Designing a nanobody against a cupin domain-containing protein from Ruegeria haliotis

Target sequence, the Ruegeria haliotis cupin domain-containing protein or possibly one domain of it: MKQPQKLNPNGPAGALESITVVDPATVTDGKAVETGASYMGDDGDSLLVGIWDCTPYAEVFMAEAEGYPADEFCQVLQGSVTLTAADGTAQTFSAGDSYVLNKGWCGEFRVNEPFRKYYVMAA

Starting nanobody, numbered sequentially along the chain: QVQLVESGGGLVQAGGSLRLACIASGRPVSTLTVAWFRQAPGKEREFVAAIRRGGGDTYYGESVKGRFTISRDNAKNTVYLQMNRLKPEDTAVYFCAATPGPGRHIRFSPLYDFWGQGTQVTVSS

Folding the sequences together gives this model.
């Protein structure tokens, strides 16, 4: 039986580990240097829950490549990100904001400054 | 519709080698992120290795890093898992899985849309 697990904004024991989440094929600008921690997503879990920290970069999700791969809830902890839809509509989310991103979404995901979020992903 | 068929499993002594094949059909394997997962009796499914669509970056689980190699042959539409220095704890059913979307969070098995039937690997001491 799994017990309740506290999420810490600085990671388990105050640290985050180097990870590779971003698909290089989607990157259009900058270089994503990523750290994070996973709290759920192993052992047959239906949700992926974790913390993701990244340097400024941009990536594009396109219809011919299936768009965004899953439904995701995000709580921004630090920095900001701008999501620009295929029709050009842009929204910027900063520390304290939450947003959702749905499977199949097409547009640009642009990390403006050192960025950190909690995320919940369902596939 | 993508279909995946695994082959190459079997019985091998500790220290030995096996090569698993995952033959894809329905679309070019270079357009798929392909992973191997394994499941031993009474245990949860475990990530083994993955190769991303397109450029083919590779990733490995900690328990197999340095011993297993994932590779892709586009001409045969096949992904291979070369397993060296096998241990009894590598005994499991090995599953090939694939997704056509961006290869994000490649260790999270629910992100994979297509799964093979699995092939048994048994490592005797």
């Amino acid at each position: 039986m799994k017990q309740p697990q506290k999420l810490n904004p600085n990671g388990p024991a105050g640290a985050l580990e180097s990870i590779t989440v971003v698909d290089p094929a989607t990157v259009t600008d900058g270089k994503a240097v990523e750290t994070g921690a996973s709290y759920m997503g192993d052992d047959g879990d239906s949700l992926l829950v974790g913390i993701w920290d990244c340097t400024p970069y941009a990536e594009v999700f396109m219809a011919e490549a299936e768009g965004y791969p899953a439904d995701e809830f995000c709580q921004v902890l630090q920095g900001s990100v701008t999501l620009t839809a295929a029709d050009g509509t842009a929204q910027t989310f900063s520390a304290g904001d939450s947003y959702v991103l749905n499977k199949g979404w097409c547009g640009e995901f642009r990390v403006n400054e050192p960025f950190r979020k909690y995320y919940v992903m369902a596939a | 519709q993508v279909q995946l068929v695994e082959s190459g499993g079997g019985l091998v002594q500790a220290g030995g080698s096996l090569r698993l094949a995952c033959i894809a059909s329905g679309r070019p394997v270079s357009t798929l992120t392909v992973a191997w997962f394994r499941q031993a009796p009474g245990k949860e499914r475990e990530f083994v290795a993955a190769i991303r669509r397109g450029g083919g970056d590779t990733y490995y689980g900690e328990s197999v890093k340095g011993r297993f190699t994932i590779s892709r042959d586009n001409a045969k539409n096949t992904v291979y898992l070369q397993m060296n220095r096998l241990k009894p704890e590598d005994t499991a059913v090995y599953f090939c899985a694939a997704t056509p979307g961006p290869g994000r969070h490649i260790r999270f098995s629910p992100l994979y849309d297509f799964w093979g039937q699995g092939t048994q690997v048994t490592v005797s001491s």

The structures and binding effects described here may be plausible, but all were computed rather than measured.

1. The first candidate combined Arg27Lys in CDR1 with Pro102Lys in CDR3. Arg27 had only grazed target Glu66, while Pro102 lay against target Thr26, Phe61 and Pro69. The pair was predicted to weaken binding greatly, and no reliable pose emerged. A flexible, charged lysine may have suited the proline's largely nonpolar surroundings poorly, though neither swap was tested alone.

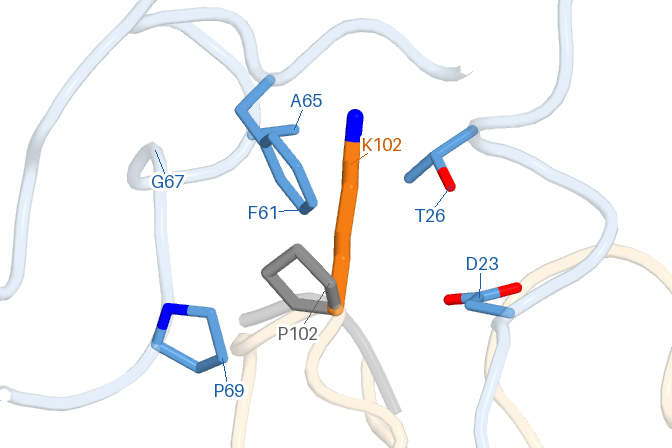
Pro102Lys overlaid on the earlier pose, with the old side chain gray, the new one orange, and target Asp23, Thr26, Phe61, Ala65, Gly67 and Pro69 blue. Here and below, any dashes link polar atoms that lie close in one sampled model; some don't hold up in repeat predictions, and the text doesn't count them.

2. Arg27His changed the same peripheral position, and Tyr59Trp enlarged a CDR2 residue that rested on target Thr20. This was a far poorer predicted binder than the start and could not be placed with confidence. Those modest original contacts did not explain so large a loss.

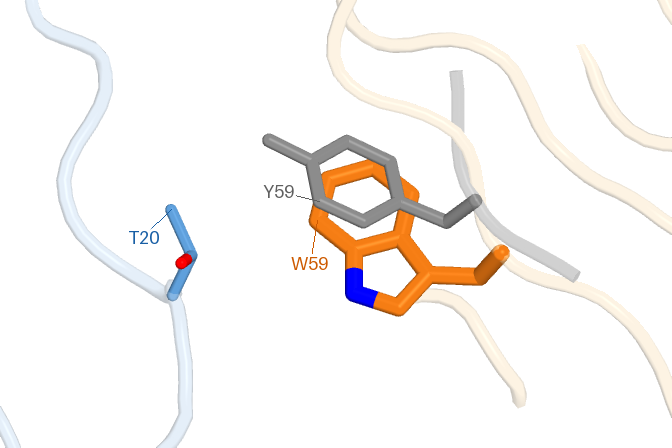
Tyr59Trp beside target Thr20.

3. Arg27Lys returned with Gly103Tyr and His105Arg. In CDR3, the Gly103 backbone had hydrogen-bonded to target Asp23, and His105 had nestled among target Val21, Leu48, Tyr119 and Met121. The candidate was far inferior to the start by the score, with no dependable pose. Crowding at 103 or a charge in the hydrophobic patch around 105 could have been responsible.

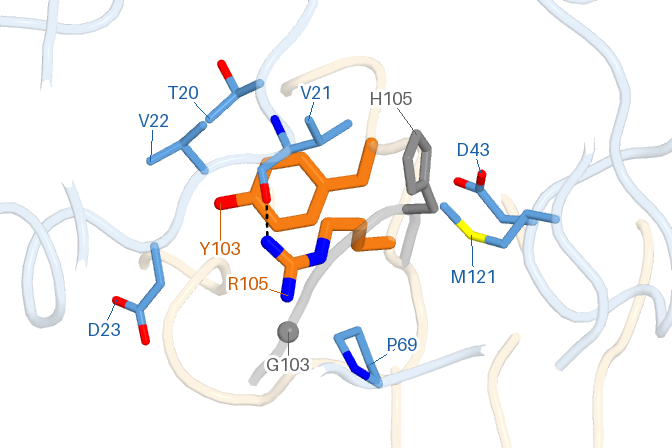
His105Arg and Gly103Tyr with target Thr20, Val21, Val22, Asp23, Asp43, Pro69 and Met121.

4. Next came Arg53Gln and Asp57Phe in CDR2, together with Gly103Tyr. Arg53 had formed a salt bridge with target Asp23, also the partner of Gly103, while Asp57 just brushed target Pro24. Predicted binding weakened sharply, and the pose was uncertain. Both links to Asp23 may have been disturbed at once.

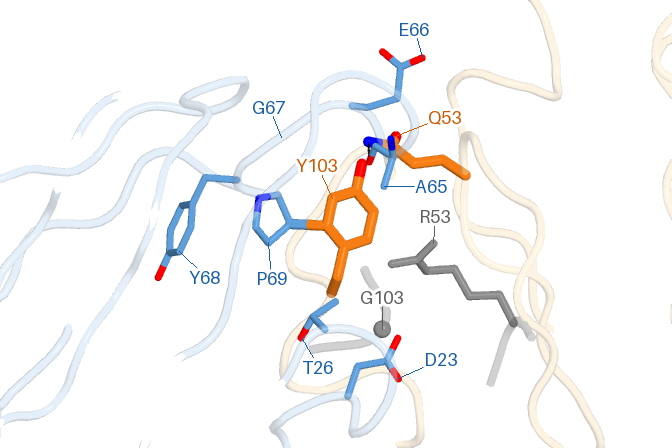
Gly103Tyr and Arg53Gln with target Asp23, Thr26 and Ala65 through Pro69.

5. The single swap Arg104Trp replaced a CDR3 arginine that lay along target Val21, Phe61, Tyr68 and Pro69 and paired with target Glu59. It gave a much poorer predicted binder than the start, without a trustworthy pose. Tryptophan offers nonpolar surface, but probably could not stand in for a slender chain ending in a positive charge.

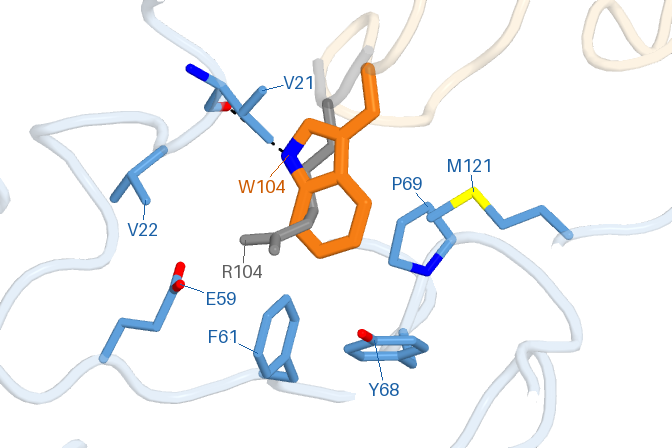
Arg104Trp among target Val21, Val22, Glu59, Phe61, Tyr68, Pro69 and Met121.

6. Pro102Met and Leu111Phe altered the proline beside target Phe61 and a CDR3 leucine touching target Met121 and Ala123. By the score, the result was far inferior to the start. No convincing complex was found, which suggested that nonpolar character alone was not enough at one or both positions.

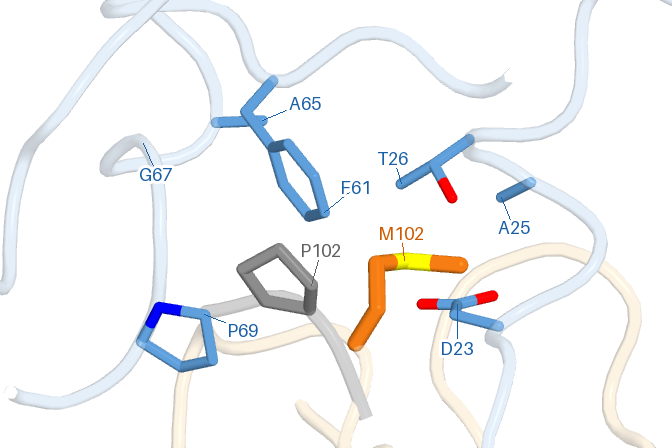
Pro102Met overlaid on the earlier pose, near target Thr26, Phe61, Ala65 and Pro69.

7. This candidate carried Arg52Lys, Pro100Ala and His105Phe. Arg52 in CDR2 had hydrogen-bonded to the target backbone at Val21 and Val22 and leaned on Asp23 and Pro24. Pro100 had touched target Glu66, and His105 the hydrophobic patch around target Leu48. The swaps were predicted to weaken binding severely, leaving no clear pose. Lost backbone hydrogen bonds were one possible cause, but the effects could not be separated.

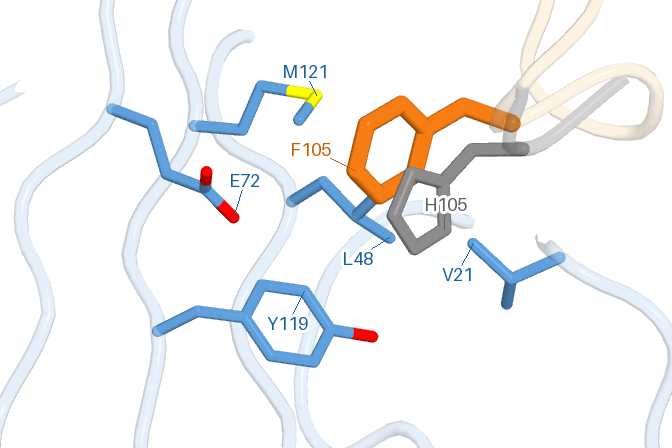
His105Phe overlaid on the earlier pose, with target Val21, Leu48, Glu72, Tyr119 and Met121.

8. Asp113Lys reversed the charge of a CDR3 residue that had made glancing contact with target Lys103. The swap was predicted to strengthen binding, and this became the best design so far. Lys113 formed a salt bridge with target Glu66, so the gain probably came from giving that acidic side chain a complementary partner.

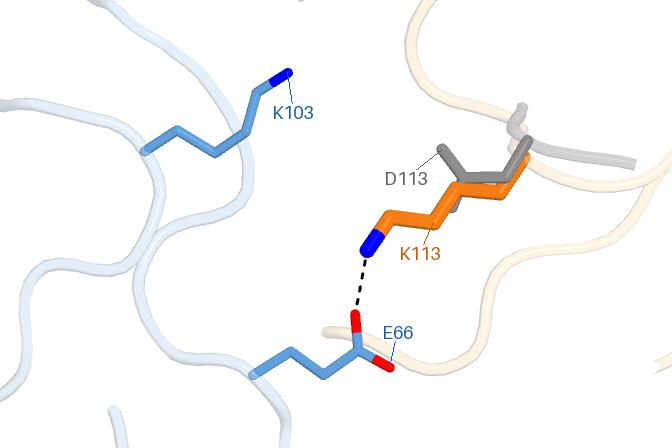
Asp113Lys with target Glu66 and Lys103.

9. With Lys113 retained, Arg52Glu reversed another charge. In this background Arg52 had hydrogen-bonded to the backbone of target Thr20, Val21 and Val22. The candidate was a poorer predicted binder than the best design so far. The nanobody adopted a different pose, in which Glu52 had no lasting target contact. A carboxylate cannot donate those hydrogen bonds, and nearby target Asp23 may have repelled it.

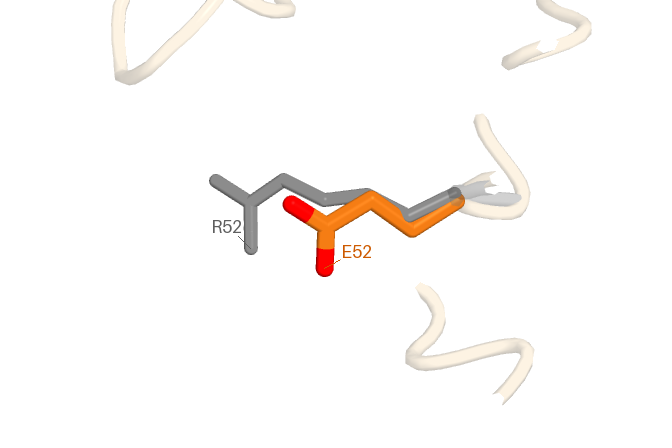
Arg52Glu with the old binder overlaid on the new pose and no target residue close enough to draw.

10. Arg53Val, Asp57Glu and Gly103Lys changed both polar partners of target Asp23 and the light contact with target Pro24. The combination was far inferior by the score and gave no reliable pose. Valine could not keep the salt bridge, and a lysine at binder position 103 apparently did not compensate.

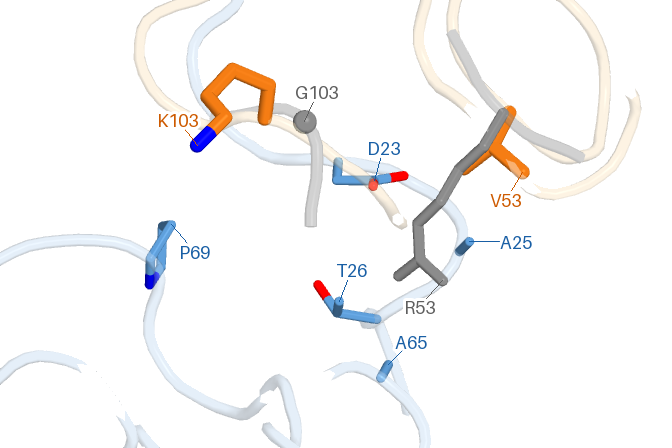
Arg53Val and Gly103Lys overlaid on the earlier pose, with target Asp23, Ala25, Thr26, Ala65 and Pro69.

11. Asp57Tyr and Pro102Ile were tried with Arg104Trp. Asp57 had skimmed target Pro24, Pro102 had rested on target Thr26 and Phe61, and Arg104 had bridged to target Glu59 despite the like charge of target Lys117 nearby. Binding was predicted to weaken greatly, and the placement was unresolved. Given candidate 5, the tryptophan alone could have accounted for this.

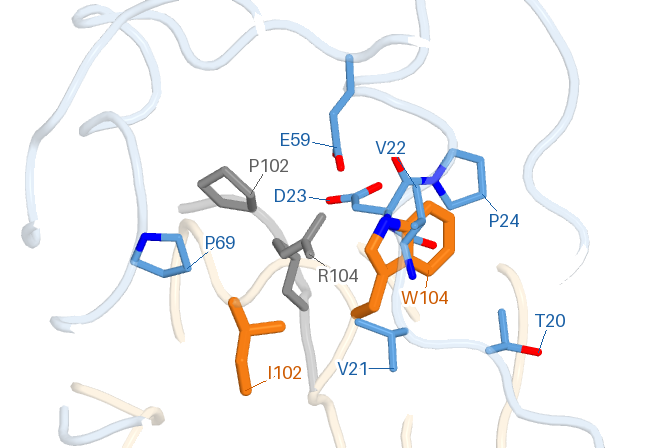
Arg104Trp and Pro102Ile overlaid on the earlier pose, with target Thr20 through Pro24, Glu59 and Pro69.

12. Arg52Lys, Asp57Met and Lys113Leu replaced the residues facing the target's Thr20 to Val22 backbone, Pro24 and Glu66, respectively. A much poorer predicted binder resulted, with no credible pose. Leucine could not maintain the salt bridge to Glu66, though the other swaps may have mattered as much or more.

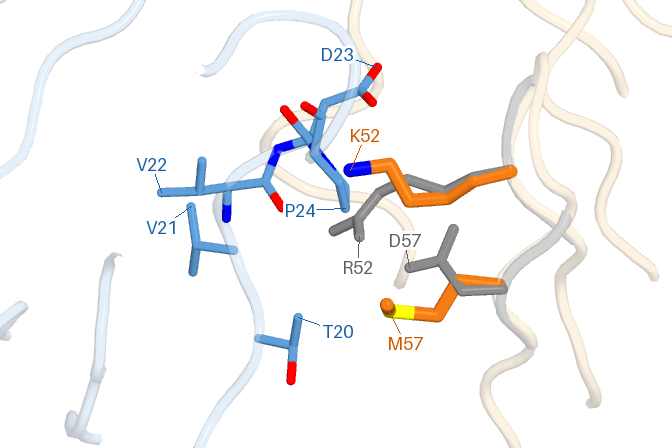
Arg52Lys and Asp57Met overlaid on the earlier pose, beside target Thr20 through Pro24.

13. Leu111Val alone shortened the side chain that met target Met121 and Ala123. It was far inferior by the score to the best design so far, and its pose could not be trusted. Valine is shorter and branches closer to the backbone, so it may have failed to reach the target or distorted the loop.

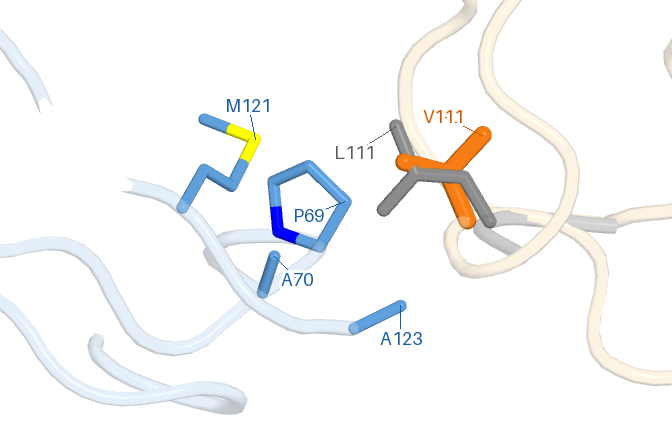
Leu111Val with target Pro69, Ala70, Met121 and Ala123.

14. Arg52Lys was then tested by itself, keeping the positive charge beside target Thr20 through Pro24. It was predicted to weaken binding greatly. Lys52 kept the hydrogen bond to the Val22 backbone but lost those to Thr20 and Val21, along with the packing against Asp23 and Pro24. With candidate 9, this suggested that the site needed arginine's broad guanidinium group as well as its charge.

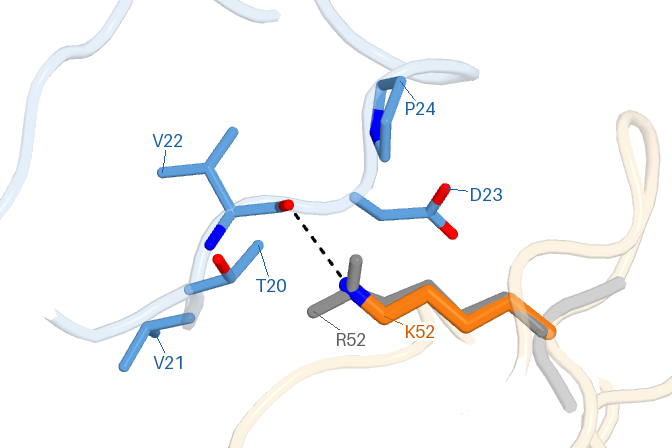
Arg52Lys beside target Thr20, Val21, Val22, Asp23 and Pro24.

15. Pro100Ala and Gly103Ala changed the proline against target Glu66 and the glycine bonded to target Asp23. This was a better predicted binder, and both swaps joined Lys113 in the best design so far. Ala100 made no persistent contact, while Ala103 kept the backbone hydrogen bond. Elsewhere, Pro102 reached target Ala65, Arg104 gained a hydrogen bond to target Tyr68, and Leu111 left target Met121. CDR3 may have settled into a better fit, but neither alanine could be credited separately.

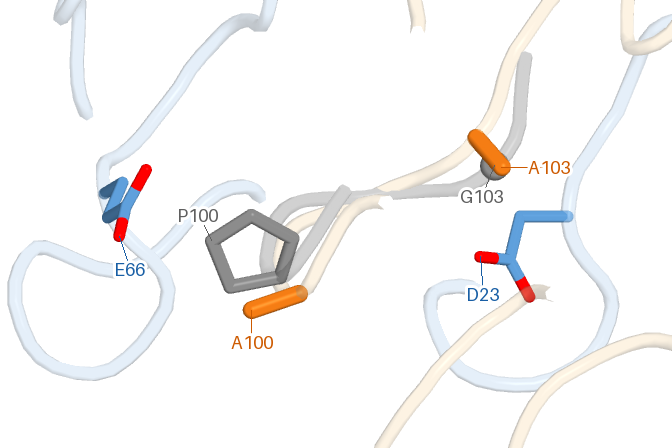
Gly103Ala and Pro100Ala with target Asp23 and Glu66.

16. Gly54Tyr and Gly55Asp in CDR2, with Thr99Ile in CDR3, replaced residues that had no consistent target contact. The candidate was superior by the score, and all three swaps were carried forward. Tyr54 lay against target Ala25 in a short helix, Asp55 grazed target Pro24, and Ile99 still had no steady partner. Framework Glu44 picked up target Gly44. The hydrogen bonds from Arg52 to target Val21 and from Arg104 to target Tyr68 disappeared, as did Arg104's close approach to target Lys117. Added packing and reduced repulsion may have outweighed the lost bonds, although no swap was isolated.

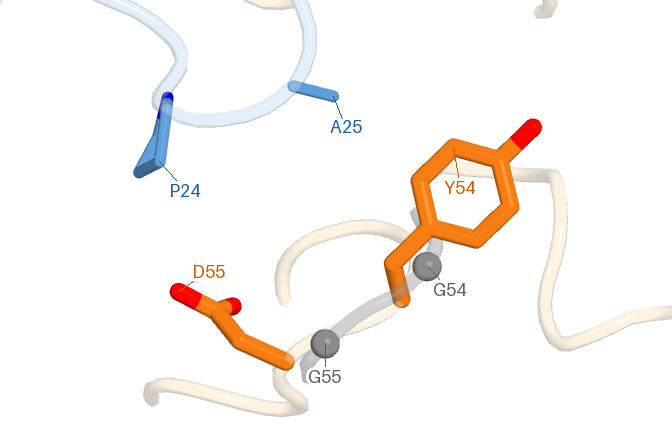
Gly54Tyr and Gly55Asp with target Pro24 and Ala25.

17. Tyr59Asp, Arg104Leu and Phe108Val came together. Tyr59 now only brushed target Thr20, Arg104 still paired with target Glu59, and Phe108 in CDR3 covered target Gly41, Ser46, Leu47 and Leu48. Predicted binding was far weaker than for the best design so far, with no dependable pose. Losing a salt bridge and a broad aromatic contact together was a likely reason.

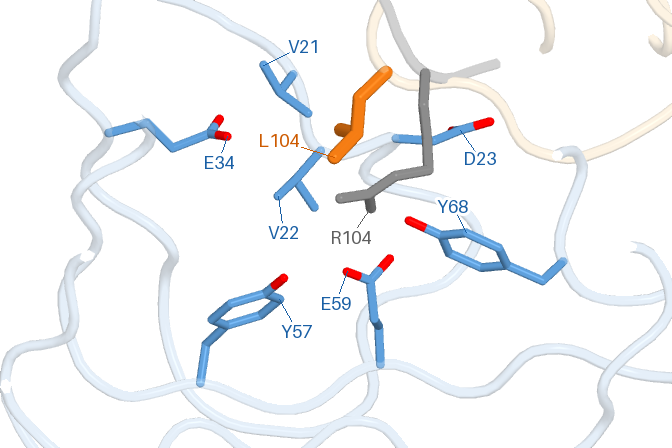
Arg104Leu overlaid on the earlier pose, near target Val21, Tyr57, Glu59 and Tyr68.

18. Gly101Ser was paired with Leu111Val. Gly101 had lightly touched target Asp23 and Ala65, and Leu111 now sat against target Pro69 and Ala123. The candidate was a far poorer predicted binder and could not be positioned reliably. This agreed with the effect of valine in candidate 13 and left the serine's contribution unknown.

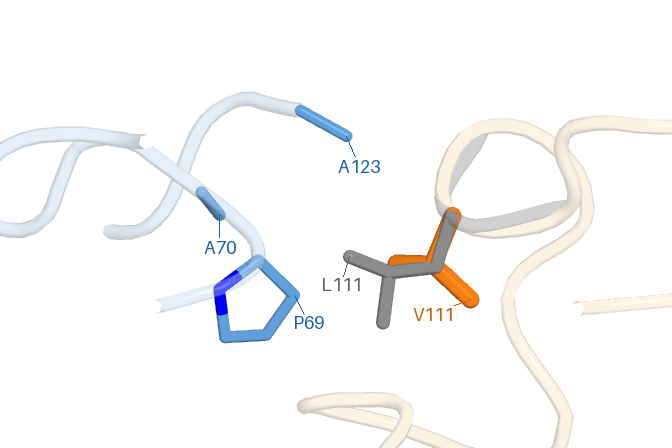
Leu111Val overlaid on the earlier pose, with target Pro69, Ala70 and Ala123.

The best design overall was candidate 16, carrying Gly54Tyr, Gly55Asp, Thr99Ile, Pro100Ala, Gly103Ala and Asp113Lys. It was a far better predicted binder than the start, and its interface was modelled with confidence.

Final sequence: QVQLVESGGGLVQAGGSLRLACIASGRPVSTLTVAWFRQAPGKEREFVAAIRRYDGDTYYGESVKGRFTISRDNAKNTVYLQMNRLKPEDTAVYFCAAIAGPARHIRFSPLYKFWGQGTQVTVSS

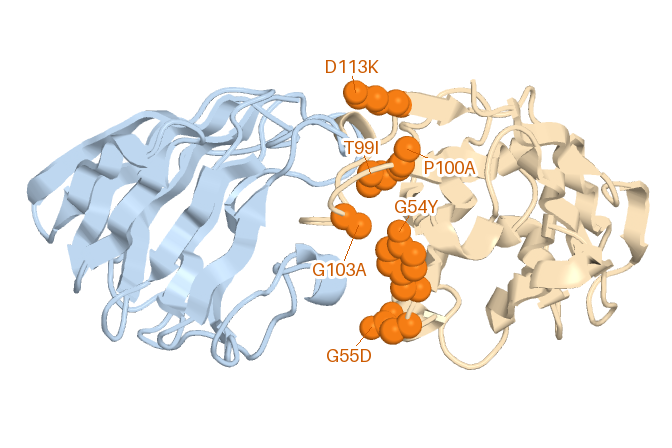
The whole final complex, with the target pale blue, the binder pale orange and the side chains that differ from the start as orange spheres.

The predictions favored a binder whose CDR3 fitted closely against the target's nonpolar surface. Arg104 suited this best-defined role by lying along target Val21, Phe61, Tyr68 and Pro69 while pairing with Glu59. Leucine was preferred to valine at 111, beside target Pro69 and Ala123. Three ring side chains also stayed throughout: Pro102 against target Thr26 and Phe61, His105 against target Val21, Leu48, Tyr119 and Met121, and Phe108 against target Gly41 and Ser46 to Leu48. These were only changed in combinations, so their individual importance remained an inference.

Around target Asp23, the predictions favored Arg53 for its salt bridge and a small residue at 103 for its backbone hydrogen bond, again on evidence from combined swaps. Arginine at 52 was clearly preferred to lysine or glutamate, although only its packing against target Pro24 stood out in the final model.

The predicted gains came mostly at the margins of this core: the alanines at 100 and 103 as a pair, Tyr54, Asp55 and Ile99 as a group, and lysine at 113, whose initial salt bridge to target Glu66 was not among the final design's main contacts. The predictions argued most directly against replacing Arg52, putting tryptophan at 104 or shortening Leu111, and more tentatively against bulky residues at 103 or giving up Arg53 or Pro102.